The target was a bacterial Sm domain-containing protein, and the binder was an antibody Fv.

Target sequence: MLKKQTLFDDFLRGLLEENADVSIFLINGVRLQGWLDAFDDQVIILKGDLMQLVFRHAVSTVVPNKNVAIPELSKGARV

Starting design: VH: EVKLVESGGGLVKPGGSLKLSCAASGFTLSKFIMSWVRQTADKRLEWVASIDPMNEILYSGSVKGRFTISRDIARNILYLQMSSLRSEDTAMYYCARWRFINLAIDHWGQGTLVTVSS VL: DVVVTQTPLSLPVSLGDQASISCRSSEVLLDEYGNTYLEWYLQKPGQSPKLLIYKVSNRYPGVPDRFSGSGSGTDFTLKISRVEAEDLGVYYCFDVHDDSLKFGGGTKLEIK

Predicted starting complex, target first:
């Protein structure tokens, strides 16, 4: 819960908590825009003018429009 | 403004049940790790249960199997259903919001008192 | 389970004194990234607890700089450089090292 997570989960959780606007780039090149409404280990719910379910395995890049704070990770302790 | 308001506490006999509520305002409850923390008469604090945005739930060993944490996302309410209550469950029950950036509880409600007594 | 022990249980002081509160864990507090999530909370009389320090030594916004946290491994300390009347209450350390989540037993800061 608090500590069982990947860097990707950490990034998404920070975006979720801050209601950050993001671009999600899919592996097929499609760009989606919105903010995170929810996520789990398989999907992200992206909300904007439309609500979109995005499969995590289809994501190439997640780009916030502003820097988002996540818990600081020290070097050499990555899992 | 972030606010957490607990309710539903009261006097109950051992073996009884209560359902606590925590009304959240100023933030979307489902986007944060939310917990119940209790304080006994000797002022000790004990974590009770947590629920996270991925709907992962964790209970302390002392309440597992007897208590159920849940939430109504549409109404922005956190719940604690307590069953098979014991005298040692007597405490002030706080609703708590975590911030992921800190991994710390940044807001506590005022608490609701649960008294389990014969 | 991690056991967290606070000392002293009661700390009588005069206003303006320095105060020091100890928190000791039964295990070294490190996560897989090398971070230590050891926190300090203050509960003033008649109030709910409030966050003072997170991640050993970081003051939460609005917390006066007379509060400082330090330590590593198993030994952690909260220091108050000049105690004011508004600092009275019960101080708790809190271990977020694993999902078992353990508070120390509390330290009551009170006037002599």
């Amino acid at each position: 819960m608090l500590k069982k997570q990947t860097l990707f989960d950490d990034f998404l959780r920070g975006l979720l908590e801050e209601n950050a606007d993001v671009s999600i780039f899919l592996i097929n090149g499609v760009r989606l825009q919105g903010w995170l409404d929810a996520f789990d280990d398989q999907v992200i719910i992206l909300k904007g003018d439309l609500m979109q379910l995005v499969f995590r395995h289809a994501v190439s890049t997640v780009v916030p429009n502003k820097n988002v704070a996540i818990p600081e990770l020290s070097k050499g302790a990555r899992v | 403004e972030v606010k957490l308001v607990e309710s539903g506490g009261g006097l109950v006999k051992p073996g009884g049940s209560l359902k606590l509520s925590c009304a959240a305002s100023g933030f979307t409850l489902s986007k944060f790790i939310m917990s119940w923390v209790r304080q006994t008469a000797d002022k000790r604090l004990e974590w009770v249960a947590s629920i996270d945005p991925m709907n992962e739930i964790l209970y302390s060993g002392s309440v597992k199997g007897r208590f159920t944490i849940s939430r109504d996302i549409a109404r922005n309410i956190l719940y604690l259903q307590m069953s098979s209550l014991r005298s040692e469950d007597t405490a002030m029950y706080y609703c708590a919001r975590w911030r992921f950036i800190n991994l710390a509880i940044d807001h506590w409600g005022q608490g609701t008192l649960v008294t389990v007594s014969s | 389970d991690v056991v967290v022990t606070q000392t002293p249980l009661s700390l009588p002081v005069s206003l303006g004194d320095q105060a020091s509160i100890s928190c000791r864990s039964s295990e070294v507090l490190l996560d897989e990234y090398g971070n230590t999530y050891l926190e300090w909370y203050l509960q003033k009389p008649g109030q709910s607890p409030k966050l003072l320090i997170y991640k050993v030594s970081n003051r939460y916004p609005g917390v006066p700089d007379r509060f400082s946290g330090s330590g590593s491994g198993t030994d952690f300390t909260l220091k108050i450089s000049r105690v004011e009347a508004e600092d009275l209450g019960v101080y708790y350390c809190f271990d977020v090292h694993d999902d078992s989540l353990k508070f120390g037993g509390g330290t009551k800061l009170e006037i002599k």

The starting site centred on a target helix bearing Asp10, Arg13, Leu16, Glu17 and Glu18, which the heavy-chain CDRs covered along with the neighbouring strand and loop from Leu36 to Asp41. The antibody also reached the N-terminal Met1, Leu2 and Lys3, and a loop running from Ala69 to Leu73.

Binder residues carry the prefix H: or L: for the heavy or light chain, and target residues carry none. Numbering is sequential along each chain and follows no antibody scheme. Structures were computed, and each gain or loss reflects how a model rated the predicted interface, not a measurement. Each variant was built on and compared with the parent, the best design up to that point.

## Variant 1: H:F32Y

H:F32Y in CDR-H1 caused a large predicted loss. H:Phe32 had rested against Glu17 on the target helix, but with tyrosine the complex could not be modelled reliably. The added hydroxyl may have lacked room or a polar partner, though there were no dependable contacts to show this.

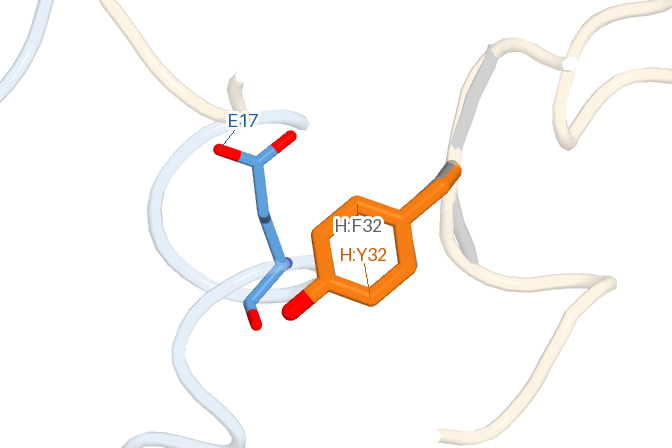
H:F32Y beside target Glu17, with the variant overlaid on the parent's pose, the old side chain in gray, the new one in orange and target residues in blue. Throughout, dashed lines are the polar contacts of just the one model drawn; a bond that most other predictions lack is treated as absent in the text.

## Variant 2: L:D31N

L:D31N in CDR-L1 gave a predicted gain and became the parent. L:Asp31 had lain against Lys3, whereas L:Asn31 hydrogen-bonded to Glu72. Asparagine is close to aspartate in size, but it is neutral and can donate a hydrogen bond, which probably made it a better neighbour for an acidic residue. Elsewhere, H:Ile33 and H:Trp98 picked up Met1, and H:Leu103 replaced H:Ile101 against Pro71.

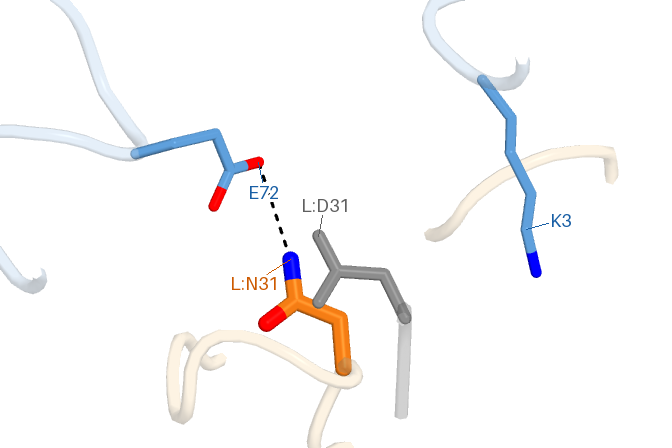
L:D31N with target Lys3 and Glu72.

## Variant 3: H:D52R and H:M54L

Changing CDR-H2 with H:D52R and H:M54L together led to a large predicted loss, and no trustworthy pose emerged. In the parent, H:Asp52 formed a salt bridge with Arg13, while H:Met54 lay across Asp9, Phe39, Asp40 and Asp41. Arginine would set a positive charge against Arg13, and branched leucine might fit less well than flexible methionine. Either could have been responsible, since neither was tried alone.

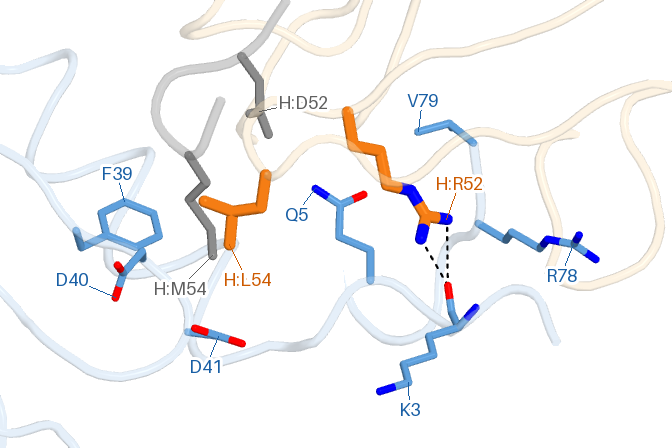
H:D52R and H:M54L with target Lys3, Gln5, Phe39, Asp40, Asp41, Arg78 and Val79.

## Variant 4: H:I101L

A predicted loss followed H:I101L in CDR-H3. H:Ile101 had packed against Ala69, while leucine only grazed that residue, Ile70, Pro71, Glu17 and Glu18. H:Leu103 also lost Pro71, L:Tyr33 lost Glu72, and H:Lys31 gave up its hydrogen bond to the Leu36 backbone. Since the two side chains are isomers, the position of the branch seemed to matter more than hydrophobicity.

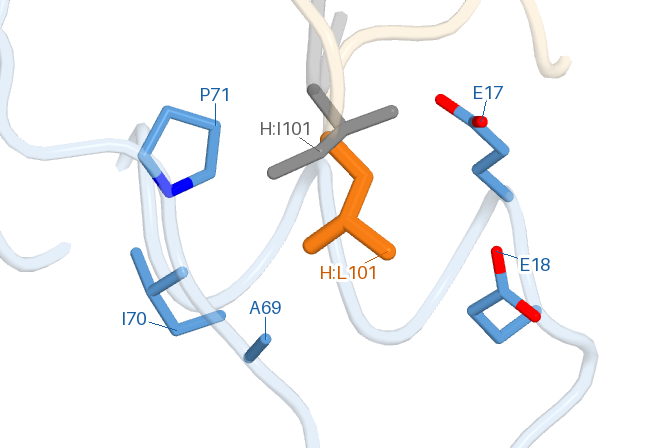
H:I101L with target Glu17, Glu18, Ala69, Ile70 and Pro71.

## Variant 5: H:E56D

With H:E56D in CDR-H2, predicted binding was essentially unchanged, and the parent was kept. H:Glu56 had hydrogen-bonded to Gln5, whereas the shorter aspartate merely brushed Lys3. That hydrogen bond apparently contributed little.

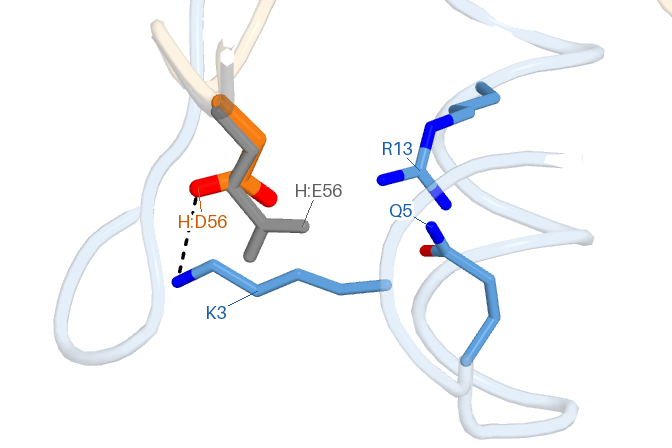
H:E56D with target Lys3, Gln5 and Arg13.

## Variant 6: L:Y33W

L:Y33W in CDR-L1 produced a large predicted loss. L:Tyr33 had sat against Glu72, and the tryptophan variant could not be placed on the target with any certainty. The bulkier indole may have crowded this loop, or the tyrosine hydroxyl may have been needed, but the contacts did not settle the cause.

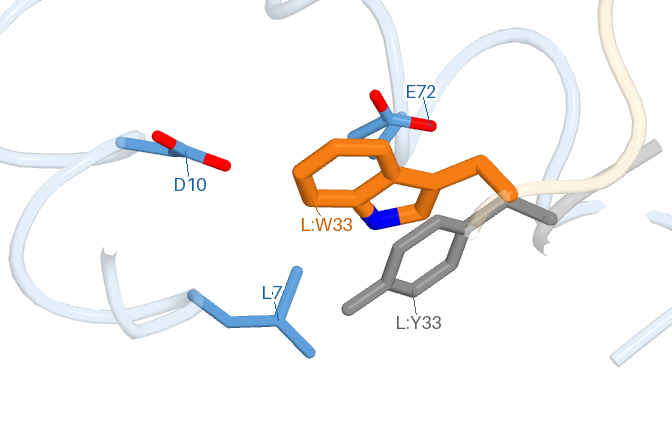
L:Y33W overlaid on the parent's pose, with target Leu7, Asp10 and Glu72.

## Variant 7: L:L101F

L:L101F in CDR-L3 brought a predicted gain and was carried forward alongside L:D31N. L:Leu101 had touched Met1, and the phenylalanine packed against Leu2 instead. L:Asp99 gained contact with Met1 and a hydrogen bond to the Leu2 backbone, while Met1 moved from H:Ile33 and H:Trp98 to H:Asp52. The larger hydrophobic face plausibly gave the target's nonpolar N-terminus a better seat.

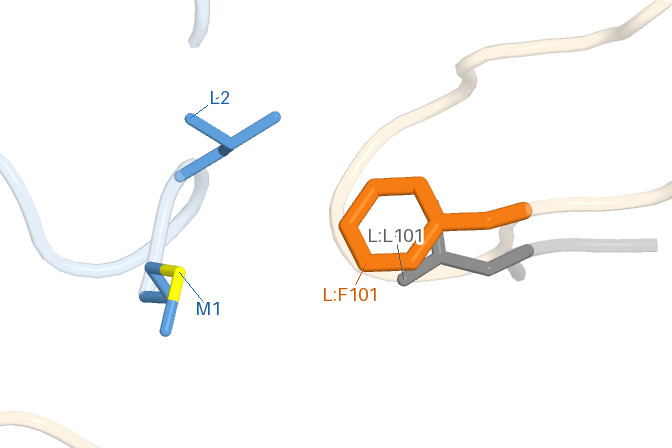
L:L101F with target Met1 and Leu2.

## Variant 8: H:W98K and H:L103Y

The CDR-H3 pair H:W98K and H:L103Y resulted in a predicted loss. H:Trp98 had made only marginal contact with Glu17, and lysine was just as loosely engaged with Glu17 and Val79. H:Leu103 had packed against Leu2, Pro71 and Leu73. Tyrosine kept Leu73, reached Ala77, Arg78 and Val79, and hydrogen-bonded to the backbones of Ala77 and Val79.

The pose shifted, with the C-terminal Val79 taking the place of Met1 against H:Ser50 and H:Leu58. The new contacts did not explain the loss, and this variant alone could not assign it to either change.

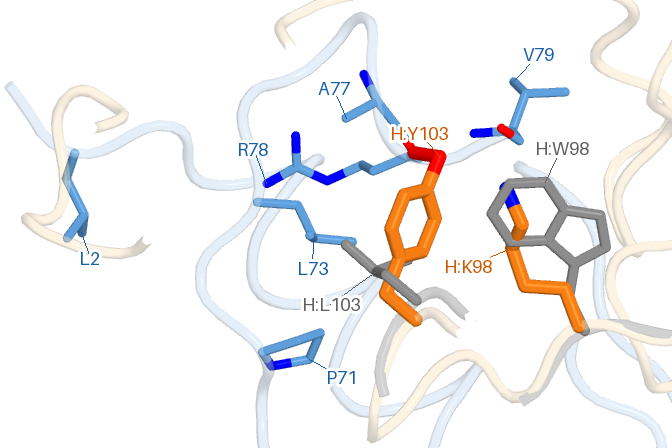
H:W98K and H:L103Y with target Leu2, Pro71, Leu73, Ala77, Arg78 and Val79.

## Variant 9: H:L103Y

On its own, H:L103Y also gave a predicted loss. Tyrosine kept Leu2 and hydrogen-bonded to Gln5, but let go of Pro71 and Leu73. L:Tyr37 lost Pro71 as well, and H:Met54 lost Asp9. A compact aliphatic side chain appeared to suit this hydrophobic patch better than a longer ring with a polar tip. The tyrosine could therefore have accounted for the loss in variant 8.

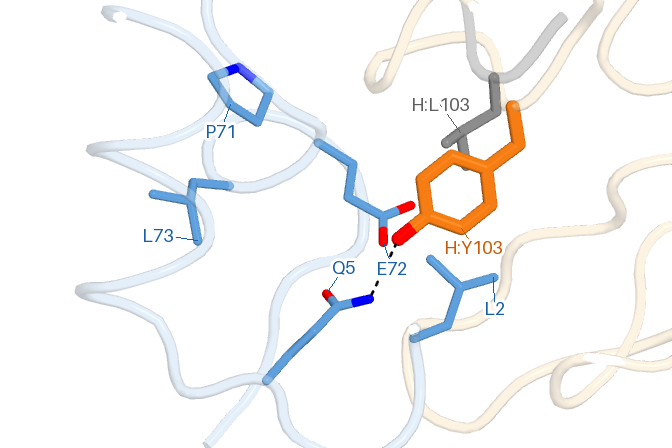
H:L103Y with target Leu2, Gln5, Pro71, Glu72 and Leu73.

## Variant 10: H:F100H

Predicted binding fell with H:F100H in CDR-H3. H:Phe100 had spanned Asp10 and Arg13 on the helix and Pro71 and Leu73 on the loop, with its backbone hydrogen-bonded to Glu17. Histidine kept most of this and added a hydrogen bond to Asp10, but no longer reached Leu73. H:Leu103 lost Pro71 and L:Tyr33 lost Glu72, although L:Lys55 formed a salt bridge with Glu72. The new polar interactions apparently could not make up for a smaller, less hydrophobic ring.

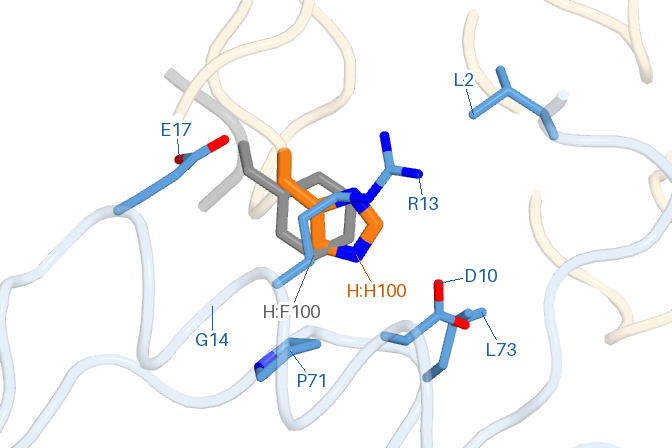
H:F100H with target Leu2, Asp10, Arg13, Gly14, Glu17, Pro71 and Leu73.

## Variant 11: H:F100V

At the same position, H:F100V came with a large predicted loss. Valine touched Arg13 and Glu17 and preserved the backbone hydrogen bond, but fell short of Asp10, Pro71 and Leu73. H:Leu103 and L:Tyr37 also lost Pro71, and new CDR-L1 hydrogen bonds to the Gln5 and Glu72 backbones did not compensate. Hydrophobicity alone seemed insufficient without a ring broad enough to bridge helix and loop.

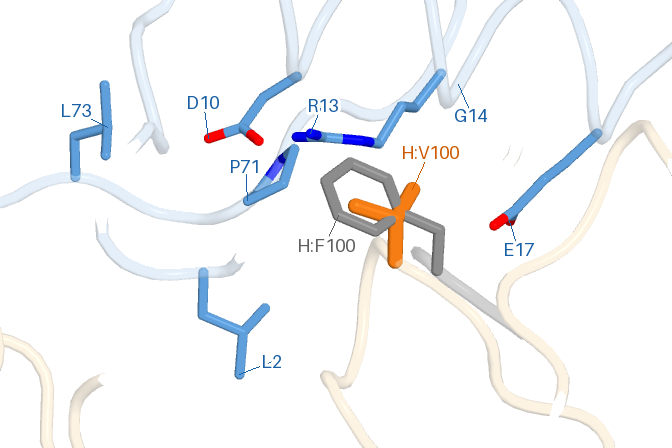
H:F100V with target Leu2, Asp10, Arg13, Gly14, Glu17, Pro71 and Leu73.

## Variant 12: L:N31L

L:N31L in CDR-L1 led to a predicted loss. In this parent, L:Asn31 hydrogen-bonded to the Glu72 backbone, which a leucine side chain cannot do, and leucine found no stable partner. L:Asn35 and L:Lys55 engaged Glu72 instead, but packing around Pro71 and Glu72 thinned. Taken with the original aspartate, this suggested that the position favored a neutral hydrogen-bond donor.

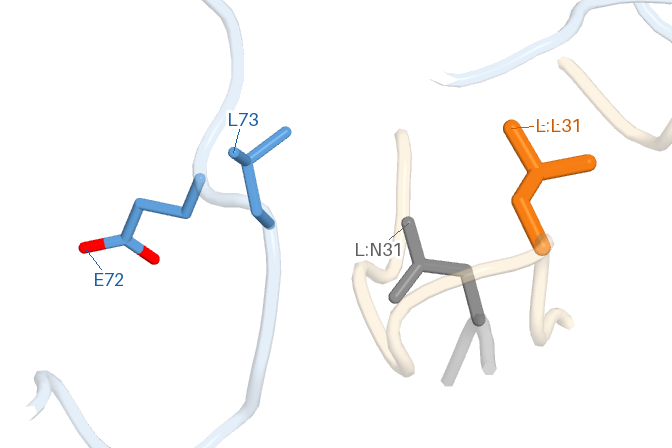
L:N31L with target Glu72 and Leu73.

## Variant 13: H:F100K

For H:F100K, the predicted loss was large, and the model offered no dependable pose. Lysine might have paired with Asp10 or Glu17, but it would also bring a positive charge near Arg13 and remove the flat surface against Pro71 and Leu73. The result fitted a need for a large nonpolar ring, with histidine the closest substitute tried.

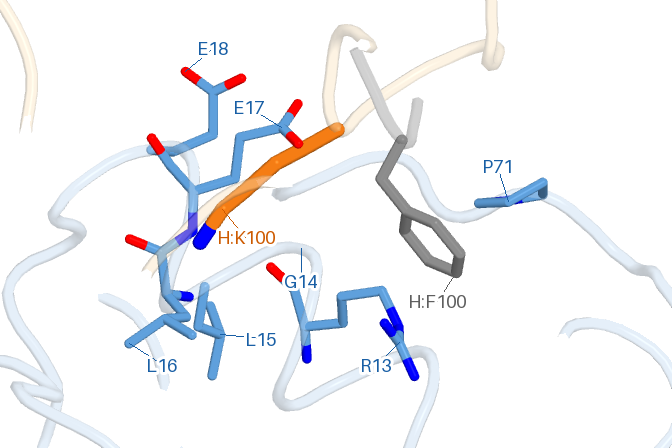
H:F100K overlaid on the parent's pose, with target Arg13 through Glu18 and Pro71.

## Variant 14: H:P53V and H:W98K

Combining H:P53V in CDR-H2 with H:W98K in CDR-H3 yielded a predicted gain, and both changes entered the parent. H:Pro53 had packed against Leu16, and valine extended that hydrophobic contact to Phe39. Where H:Trp98 had only skimmed Glu17, H:Lys98 hydrogen-bonded to the backbone of Val79.

The pose shifted as H:Ser50, H:Asp52 and H:Leu58 released Met1, and Val79 settled against H:Ile33, H:Ser50 and H:Leu58. H:Met54 also gained Arg13. The same exchange of target ends had appeared in variant 8, suggesting that H:W98K encouraged it, perhaps by opening space and offering a positive charge to the C-terminus. Neither change was tested alone, so the gain belonged to the pair.

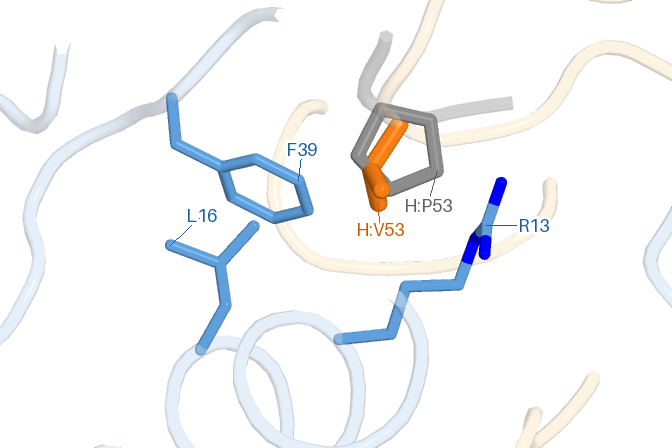
H:P53V with target Arg13, Leu16 and Phe39.

## Variant 15: H:F32I and H:L103Y

A large predicted loss accompanied H:F32I in CDR-H1 together with H:L103Y in CDR-H3. Isoleucine still touched Glu17, and tyrosine kept the leucine's contacts with Leu73 and Ala77 while adding Arg78. However, L:Asp98 lost both its contact with Ser74 and its hydrogen bond to the Gly76 backbone, and H:Met54 lost Arg13. The tyrosine may have disturbed the target's tail, consistent with its earlier losses, but the share due to H:F32I could not be separated.

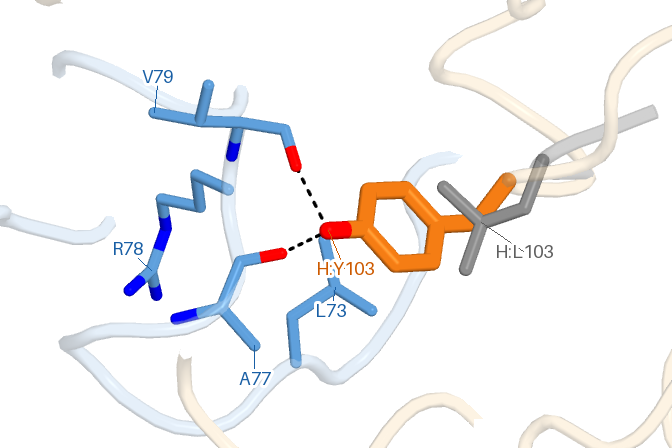
H:L103Y with target Leu73, Ala77, Arg78 and Val79.

## Variant 16: H:I33P

H:I33P in CDR-H1 incurred a large predicted loss. Like isoleucine, proline touched Val79, but the pose shifted, H:Ser50 and H:Leu58 lost Val79, and H:Phe100 lost Arg78. Proline restricts the backbone and lacks an amide hydrogen, so it may have distorted the pocket holding the C-terminus.

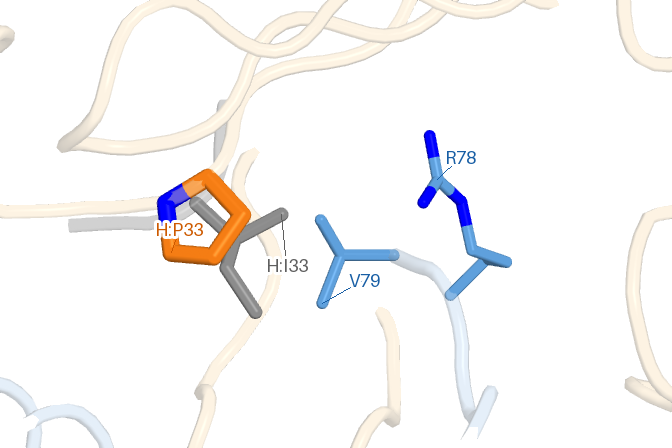
H:I33P with target Arg78 and Val79.

## The resulting design

Variant 14 was the best design overall, carrying L:D31N, L:L101F, H:P53V and H:W98K. It showed a large predicted gain over the start, with moderate confidence in the modelled interface.

Final design: VH: EVKLVESGGGLVKPGGSLKLSCAASGFTLSKFIMSWVRQTADKRLEWVASIDVMNEILYSGSVKGRFTISRDIARNILYLQMSSLRSEDTAMYYCARKRFINLAIDHWGQGTLVTVSS VL: DVVVTQTPLSLPVSLGDQASISCRSSEVLLNEYGNTYLEWYLQKPGQSPKLLIYKVSNRYPGVPDRFSGSGSGTDFTLKISRVEAEDLGVYYCFDVHDDSFKFGGGTKLEIK

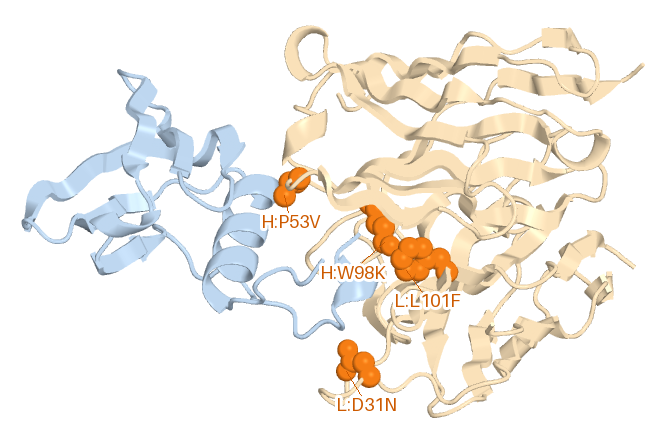
The whole final complex, with the target in pale blue, the binder in pale orange and side chains that differ from the start as orange spheres.

## What the predictions favor

The predictions favor a large nonpolar ring at H:Phe100, bridging Asp10 and Arg13 on the helix to Pro71 and Leu73. In the final model, charged partners flanked it, with H:Asp52 meeting Arg13 and H:Arg99 meeting Glu17 and Glu18. H:Lys31 hydrogen-bonded to Asn19 and the Leu36 backbone, while H:Val53 and H:Met54 covered the hydrophobic patch at Leu16 and Phe39. These flanking roles rested mainly on modelled contacts, without single changes to test them.

Along the loop and tail, the predictions favor a neutral donor at L:Asn31 for Glu72, with L:Tyr33 beside it and a compact aliphatic H:Leu103 against Leu73 and Ala77. They also favor a largely hydrophobic seat for a target chain end, formed by H:Ile33, H:Ser50, H:Leu58 and L:Phe101. In the final model it held Val79, with H:Lys98 bonded to the backbone, though the exchange of ends between poses left this arrangement less certain.

The changes to avoid, on these predictions, are smaller or polar replacements for H:Phe100, bulkier rings at H:Phe32, H:Leu103 or L:Tyr33, proline at H:Ile33, leucine at H:Ile101 or L:Asn31, and the pairing of H:D52R with H:M54L. Extra hydrogen bonds repeatedly failed to offset lost packing around Pro71 and Leu73.